Q: The target is large ribosomal subunit protein bL21.

Target sequence: MYAVIKTGGQQFKVKQGTILKIEKLEIEPGKKVTFKEVLIVSDGDDIQVGTPFVSKVTVEAKIISQGKGKKVHILKFRRRKHSMKQQGHRQLLTEIEIVKINA

Starting minibinder: PNYAAVIRRFASEFPDIVEDPKLLILMGKEMLKLQRLARKSPRAAELAVRRLLRFIDEVARNPEYREVAKRLKRRVYELMAQ

In silico complex, binder last:
Amino acid sequence: MYAVIKTGGQQFKVKQGTILKIEKLEIEPGKKVTFKEVLIVSDGDDIQVGTPFVSKVTVEAKIISQGKGKKVHILKFRRRKHSMKQQGHRQLLTEIEIVKINA
Amino acid sequence: PNYAAVIRRFASEFPDIVEDPKLLILMGKEMLKLQRLARKSPRAAELAVRRLLRFIDEVARNPEYREVAKRLKRRVYELMAQ
Repeated sequence: MYAVIKTGGQQFKVKQGTILKIEKLEIEPGKKVTFKEVLIVSDGDDIQVGTPFVSKVTVEAKIISQGKGKKVHILKFRRRKHSMKQQGHRQLLTEIEIVKINA
Repeated sequence: PNYAAVIRRFASEFPDIVEDPKLLILMGKEMLKLQRLARKSPRAAELAVRRLLRFIDEVARNPEYREVAKRLKRRVYELMAQ
């Protein structure tokens, strides 16, 4: 069984036990979140397709960690006088684990 | 090739390839029809794979989807080779 959820302007294919990083949610680690914007859910034999979201289907997840994510390397040297300086830029992400797909 | 398995596997895998929500919904609707067809018989499963390939070719007519359609079609052929 899998679902495709929409969150943070992105979509993610998930199944029970999937661990992924999404756009930051203001929720403490250890707490749960429920996603209702489900584009597709499939049990292997059938597919339910949203218009745009599948009704009465939710995806429950728990928050694992906050803050750290993929480091985006941004070069900011267009207005430098003598040197180029690379700066690390960190996109704020929330790591979650999919606990259950309620379909 | 096991055509029913191709349809079943592709129905689970296409969301890994398709990033556009509109195409995702369009593919999902087609895959629902093809899964139902593929369950009827081995002959129907073969027909479902042929219909899937034709559907992907139609998706490729939209230049926006040309590259994703290539990836979708390649994956179907890979599954057929298993």

A: Every structure and effect discussed here is predicted, and none comes from a binding measurement.

Q: What does A11Y do in the binder's first helix?

A: A11 makes a backbone hydrogen bond to target Y2. With tyrosine there, the candidate ranks worse than the starting design, which stays the incumbent. Y11 lies against target D45, D46 and I47 and hydrogen-bonds to the I47 backbone, but the binder shifts. Despite some gains elsewhere, its F14 leaves target I40 and its P15 leaves target V4, losses that may outweigh the new contacts.

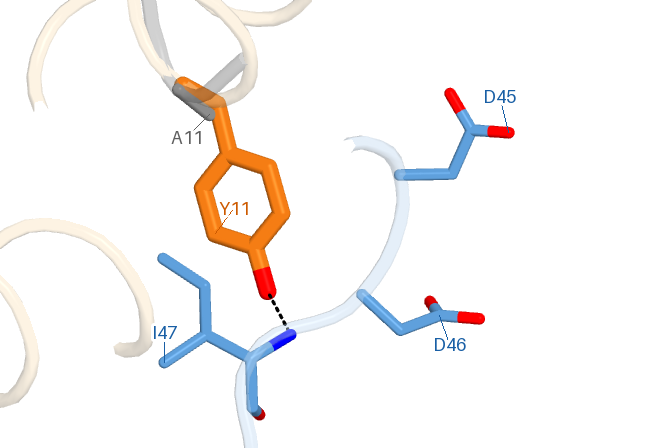
A11Y beside target D45, D46 and I47, with the old binder laid onto the new pose, the old side chain gray, the new one orange and target residues blue. Each close-up shows one of several predicted models, with close polar atoms joined by dashes; some don't hold up in repeat predictions, and the text doesn't count them.

Q: And tryptophan at that position, A11W?

A: It replaces the same alanine bonded to target Y2, and comes out far behind in the prediction. No reliable binding arrangement emerges, perhaps because the larger ring system is harder to accommodate.

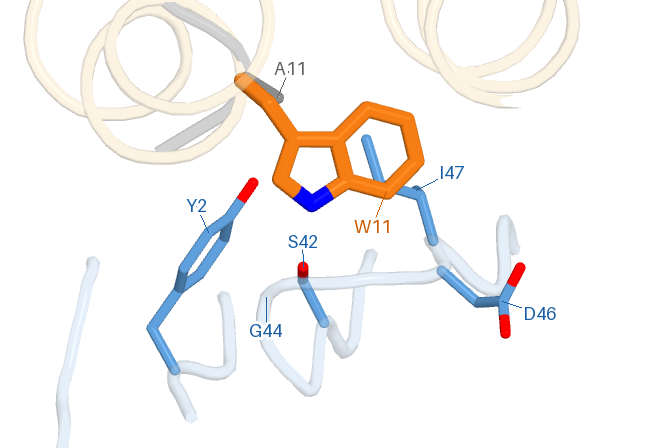
A11W laid onto the earlier pose, with target Y2, S42, G44, D46 and I47.

Q: How about D16Y, further along that helix?

A: Binder D16 rests against target K13 and forms a salt bridge with it. The substitution is expected to reduce affinity sharply. The binder's placement becomes uncertain, plausibly because a neutral ring cannot supply the charge pairing.

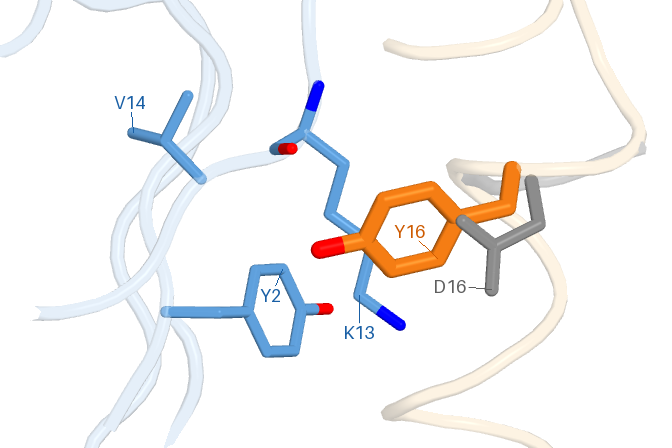
D16Y laid onto the earlier pose, with target Y2, K13 and V14.

Q: What happens with V18H, in the loop that follows?

A: V18 makes a backbone hydrogen bond to target Q11. Histidine ranks far worse and yields no dependable complex. A backbone bond need not depend on the side chain, so that contact alone does not explain the drop.

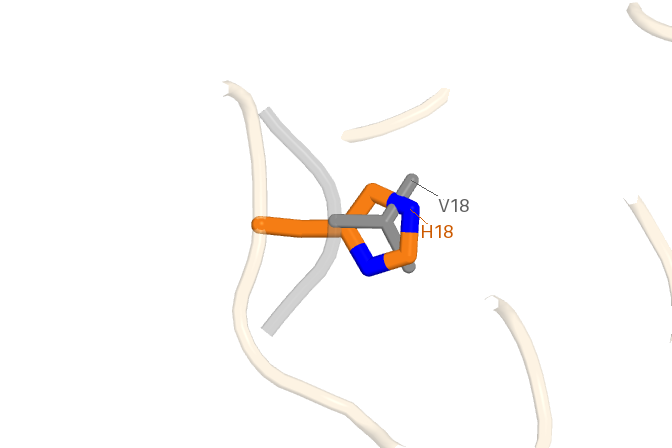
V18H laid onto the earlier pose, with no target residue near enough to draw.

Q: Does K22A, in the binder's second helix, make a difference?

A: K22 has no persistent contact with the target. The candidate ranks about level with the incumbent and is not kept. Alanine finds no partner either, which fits a position outside the interface.

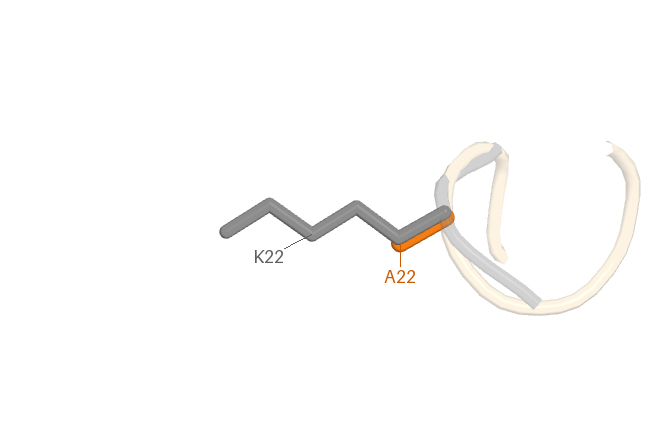
K22A, with no target residue near enough to draw.

Q: What about G28E in the same helix?

A: Binder G28 only grazes target I40, I47 and V49. Glutamate is predicted to weaken binding. It hydrogen-bonds to target Y2 and meets I40 and I47, but the binder sits in a different pose. A charged side chain probably fits poorly where the helix passes so near a hydrophobic surface.

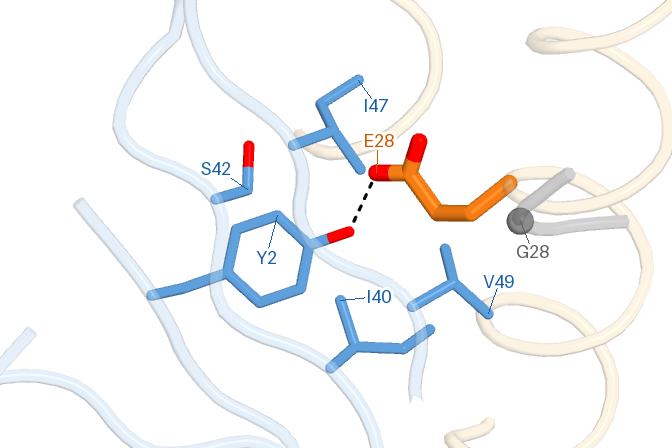
G28E with target Y2, I40, S42, I47 and V49.

Q: Back in the first helix, how does D16L fare?

A: This again replaces the aspartate paired with target K13, and the candidate comes out far behind in the prediction. As with tyrosine, no trustworthy pose results. That both an aromatic and an aliphatic replacement suffer suggests that the small, charged carboxylate matters.

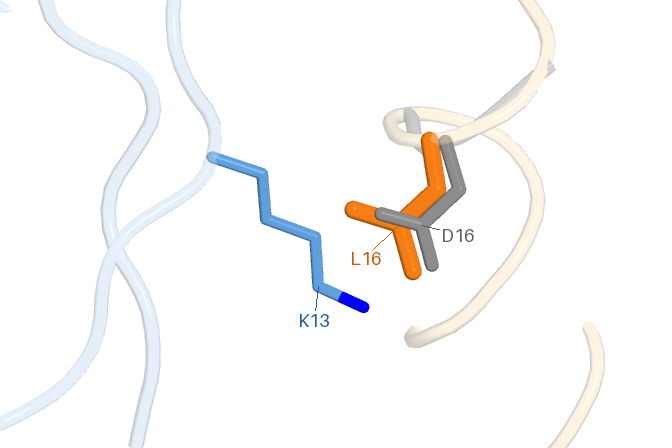
D16L laid onto the earlier pose, with target K13.

Q: What does G28Q give?

A: The glycine skims target I40, I47 and V49, and replacing it with glutamine is expected to reduce affinity greatly. The binder cannot be placed with confidence. Glutamine is neutral, so charge cannot be the whole difficulty here; lack of room could account for both substitutions.

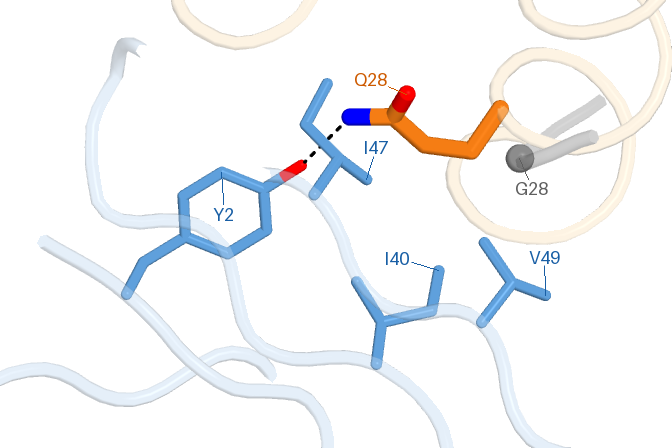
G28Q with target Y2, I40, I47 and V49.

Q: And S12A, in the first helix?

A: Binder S12 makes a backbone hydrogen bond to target K13. The alanine candidate ranks better and becomes the incumbent. That bond is lost as the pose shifts and A12 settles against target loop residues G44 and D45. Binder R8 and A11 also reach D45, and binder F14 moves from target I40 to I47. Meanwhile, binder A11 gives up its bond to target Y2, and binder P15 leaves target V4.

Alanine favors helices and has no hydroxyl to strip of water, which may let this helix lie snugly against the loop.

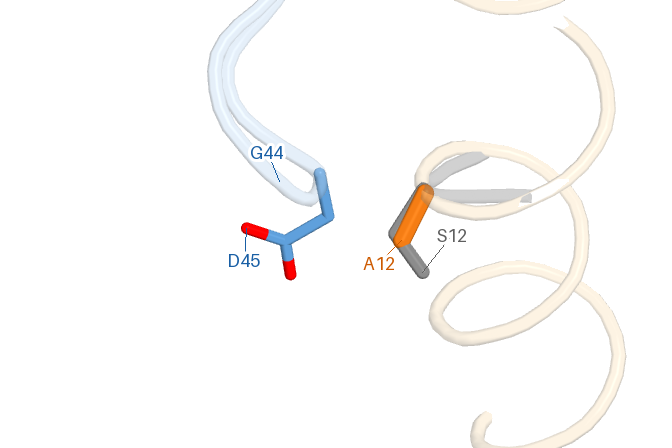
S12A with target G44 and D45, the old binder laid onto the new pose.

Q: With S12A carried forward, what does K22Y do?

A: Binder K22 now brushes target Q11. Tyrosine is predicted to weaken binding substantially. It makes no lasting contact with the target, and the loss of so faint a touch does not explain so large an effect.

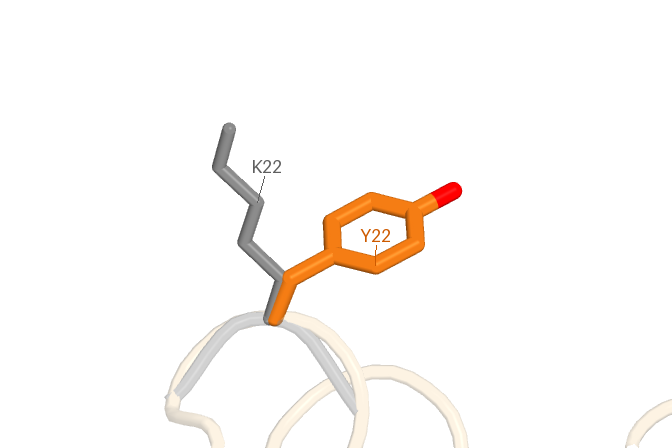
K22Y, the old binder laid onto the new pose, with no target residue near enough to draw.

Q: How does R36K compare?

A: R36, in the binder's second helix, has no regular partner on the target. The ranking is essentially unchanged, so arginine stays. Lysine keeps the positive charge and likewise stays clear of the target, presumably leaving the interface as it is.

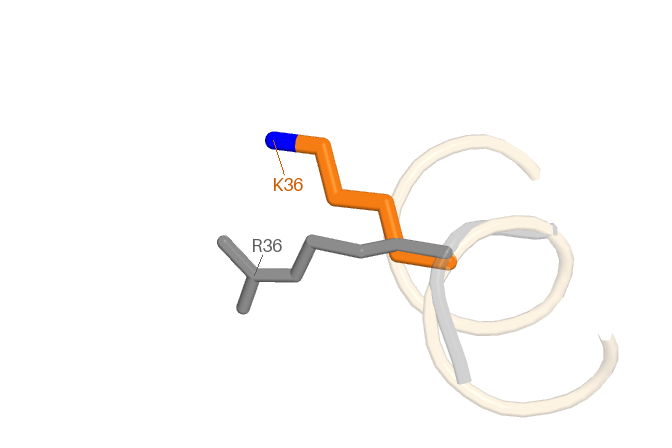
R36K, with no target residue near enough to draw.

Q: What about P15F, in the first helix?

A: In the incumbent, P15 touches target Y2 and makes a backbone hydrogen bond to target K13. Phenylalanine comes out far ahead in the prediction, making S12A + P15F the incumbent. F15 keeps both interactions and adds target I40 and S42. Its broad ring probably covers a patch of the target's strands that proline cannot span, burying more nonpolar surface. Removing proline may also ease strain in the helix.

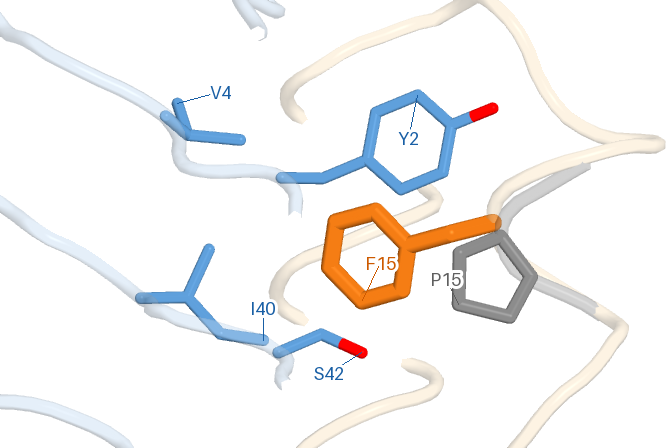
P15F with target Y2, V4, I40 and S42.

Q: On that background, how does G28F do?

A: Binder G28 still makes only glancing contact with target I40, I47 and V49. The candidate ranks far worse, and its binding geometry is unresolved. Acidic, neutral polar and aromatic replacements all lose to glycine, which suggests that the helix needs clearance here, however hydrophobic the facing surface is.

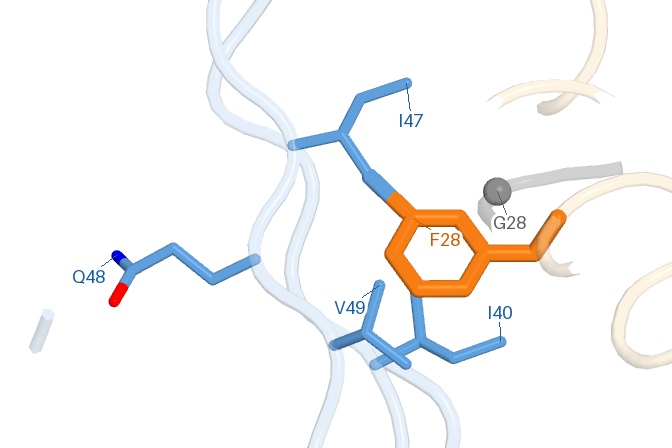
G28F with target I40, I47, Q48 and V49.

Q: What follows from F15T?

A: Binder F15 covers target Y2, I40 and S42, with its backbone bonded to K13. A large reduction in affinity is expected with threonine. T15 retains the Y2 contact and the backbone bond but misses I40 and S42, just as proline does. This suggests that phenylalanine's advantage lies in its reach more than in the mere removal of proline.

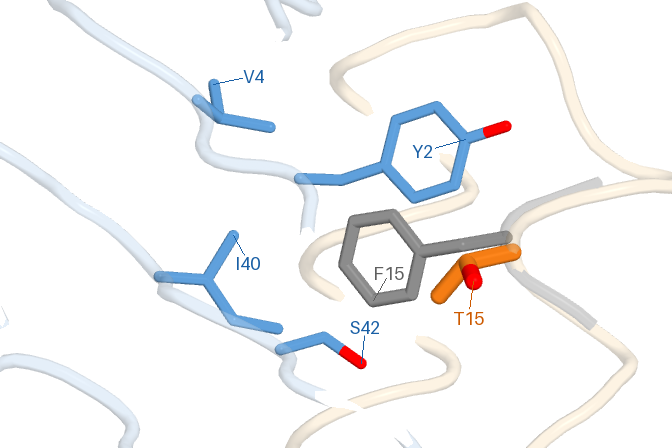
F15T with target Y2, V4, I40 and S42.

Q: And I25V, in the second helix?

A: Binder I25 sits against target V4 and L39. Predicted binding hardly changes, and the incumbent stands. Valine reaches both residues, so a slightly smaller branched hydrophobic side chain seems sufficient.

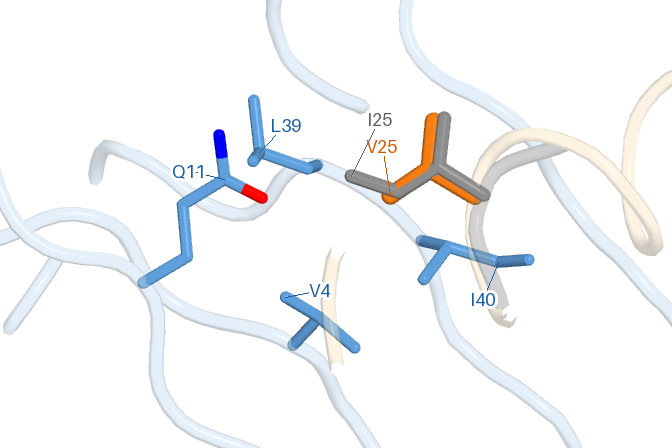
I25V with target V4, Q11, L39 and I40.

Q: How does K22R turn out?

A: Binder K22 just reaches target Q11. Arginine comes out about even in the prediction and is not adopted. It preserves both the charge and that light touch, which probably explains the similarity.

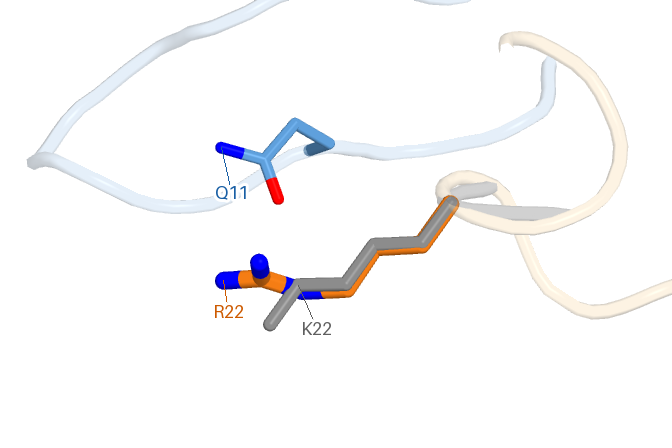
K22R with target Q11.

Q: What is the effect of K29M?

A: K29, in the binder's second helix, leans on target V49. Affinity is expected to stay about the same, so lysine remains. Methionine only brushes V49, suggesting that this contact contributes modestly and that the positive charge is dispensable.

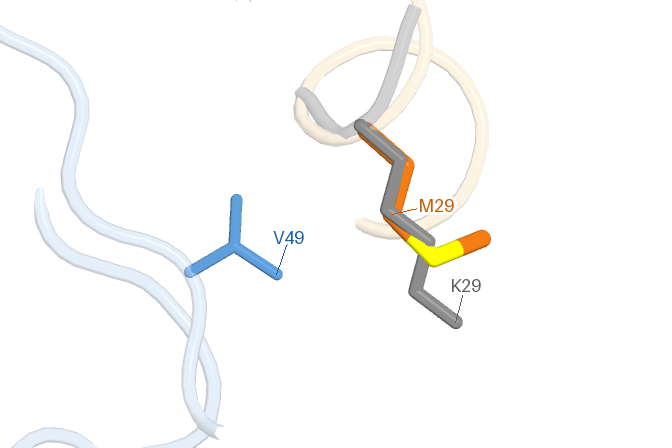
K29M with target V49.

Q: Where does F15M land?

A: It replaces the ring lying across target Y2, I40 and S42, and ranks worse than the incumbent. M15 holds on to Y2, S42 and the backbone bond to target K13, but loses I40. The penalty is smaller than threonine's, consistent with a long, flexible side chain filling part of the space the ring occupies.

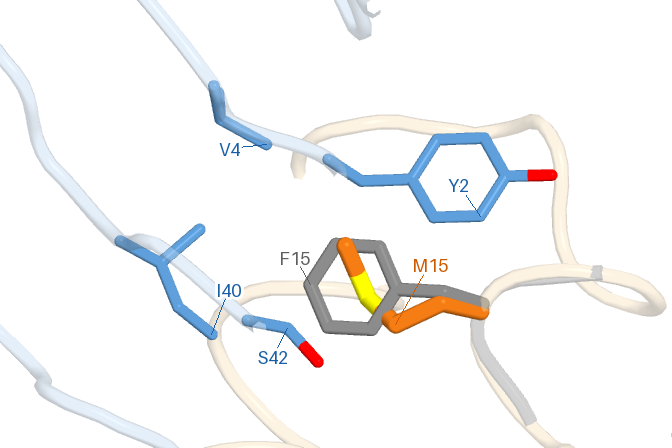
F15M with target Y2, V4, I40 and S42.

Q: What about L32A, in the second helix?

A: Binder L32 nestles against target I47 and V49. Alanine is predicted to weaken binding, so leucine is retained. A32 scarcely reaches either residue, and binder A11 and A12 lose contact with target D45. Binder I25 gains target Q11 and binder R39 forms a salt bridge with target D46, but these apparently do not make up for the lost packing.

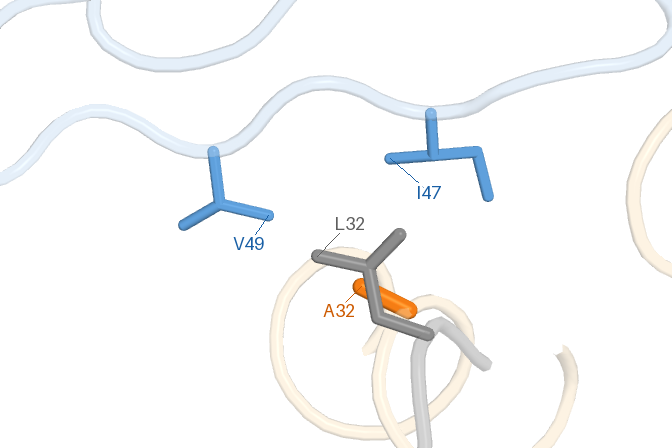
L32A with target I47 and V49.

Q: Which design is best overall?

A: S12A + P15F, which ranks far better than the starting design and has a confidently predicted interface.

Final sequence: PNYAAVIRRFAAEFFDIVEDPKLLILMGKEMLKLQRLARKSPRAAELAVRRLLRFIDEVARNPEYREVAKRLKRRVYELMAQ

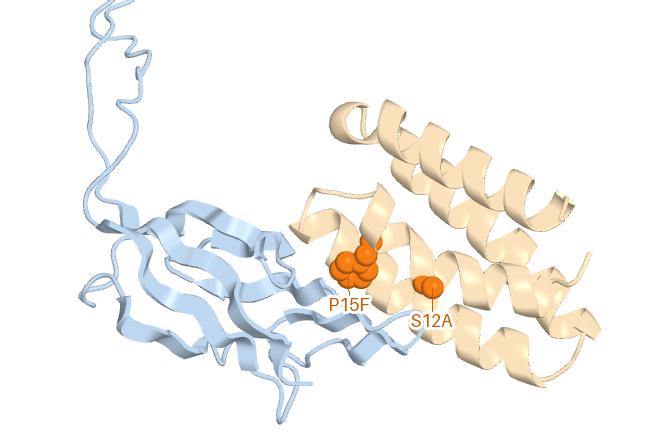
The whole final complex, with the target pale blue, the binder pale orange and the side chains changed by S12A + P15F as orange spheres.

Q: So what does this target want from a binder?

A: The predictions favor hydrophobic coverage of the target's strands. The clearest case is binder position 15, where phenylalanine spans target Y2, I40 and S42 and outranks methionine, threonine and proline. Position 32 favors leucine over alanine for reaching target I47 and V49, while position 25 accepts isoleucine or valine against target V4 and L39. Binder F14 on target I47, binder L24 on target V4 and K13, and binder P21 on target Q11 and F12 extend this surface, though no substitution tests them.

Where the helices approach closely, the predictions favor small residues: alanine at binder positions 11 and 12, beside the target's G44 and D45 loop, and glycine at 28.

Polar contacts complete the modelled interface. Target K13 takes a backbone hydrogen bond with binder V18 and a salt bridge with binder E19. Binder D16 now hydrogen-bonds to target Y2, and binder Q35 to the backbone of target D45. Keeping D16 and V18 is favored, although their replacements are compared only on the starting design.

The predictions argue against large rings at binder position 11, added bulk at 28, hydrophobic replacements at 16, and trimming 15 or 32. K22A, K22R, K29M and R36K make little difference, but K22Y warns that even a position with almost no target contact can carry a large predicted cost.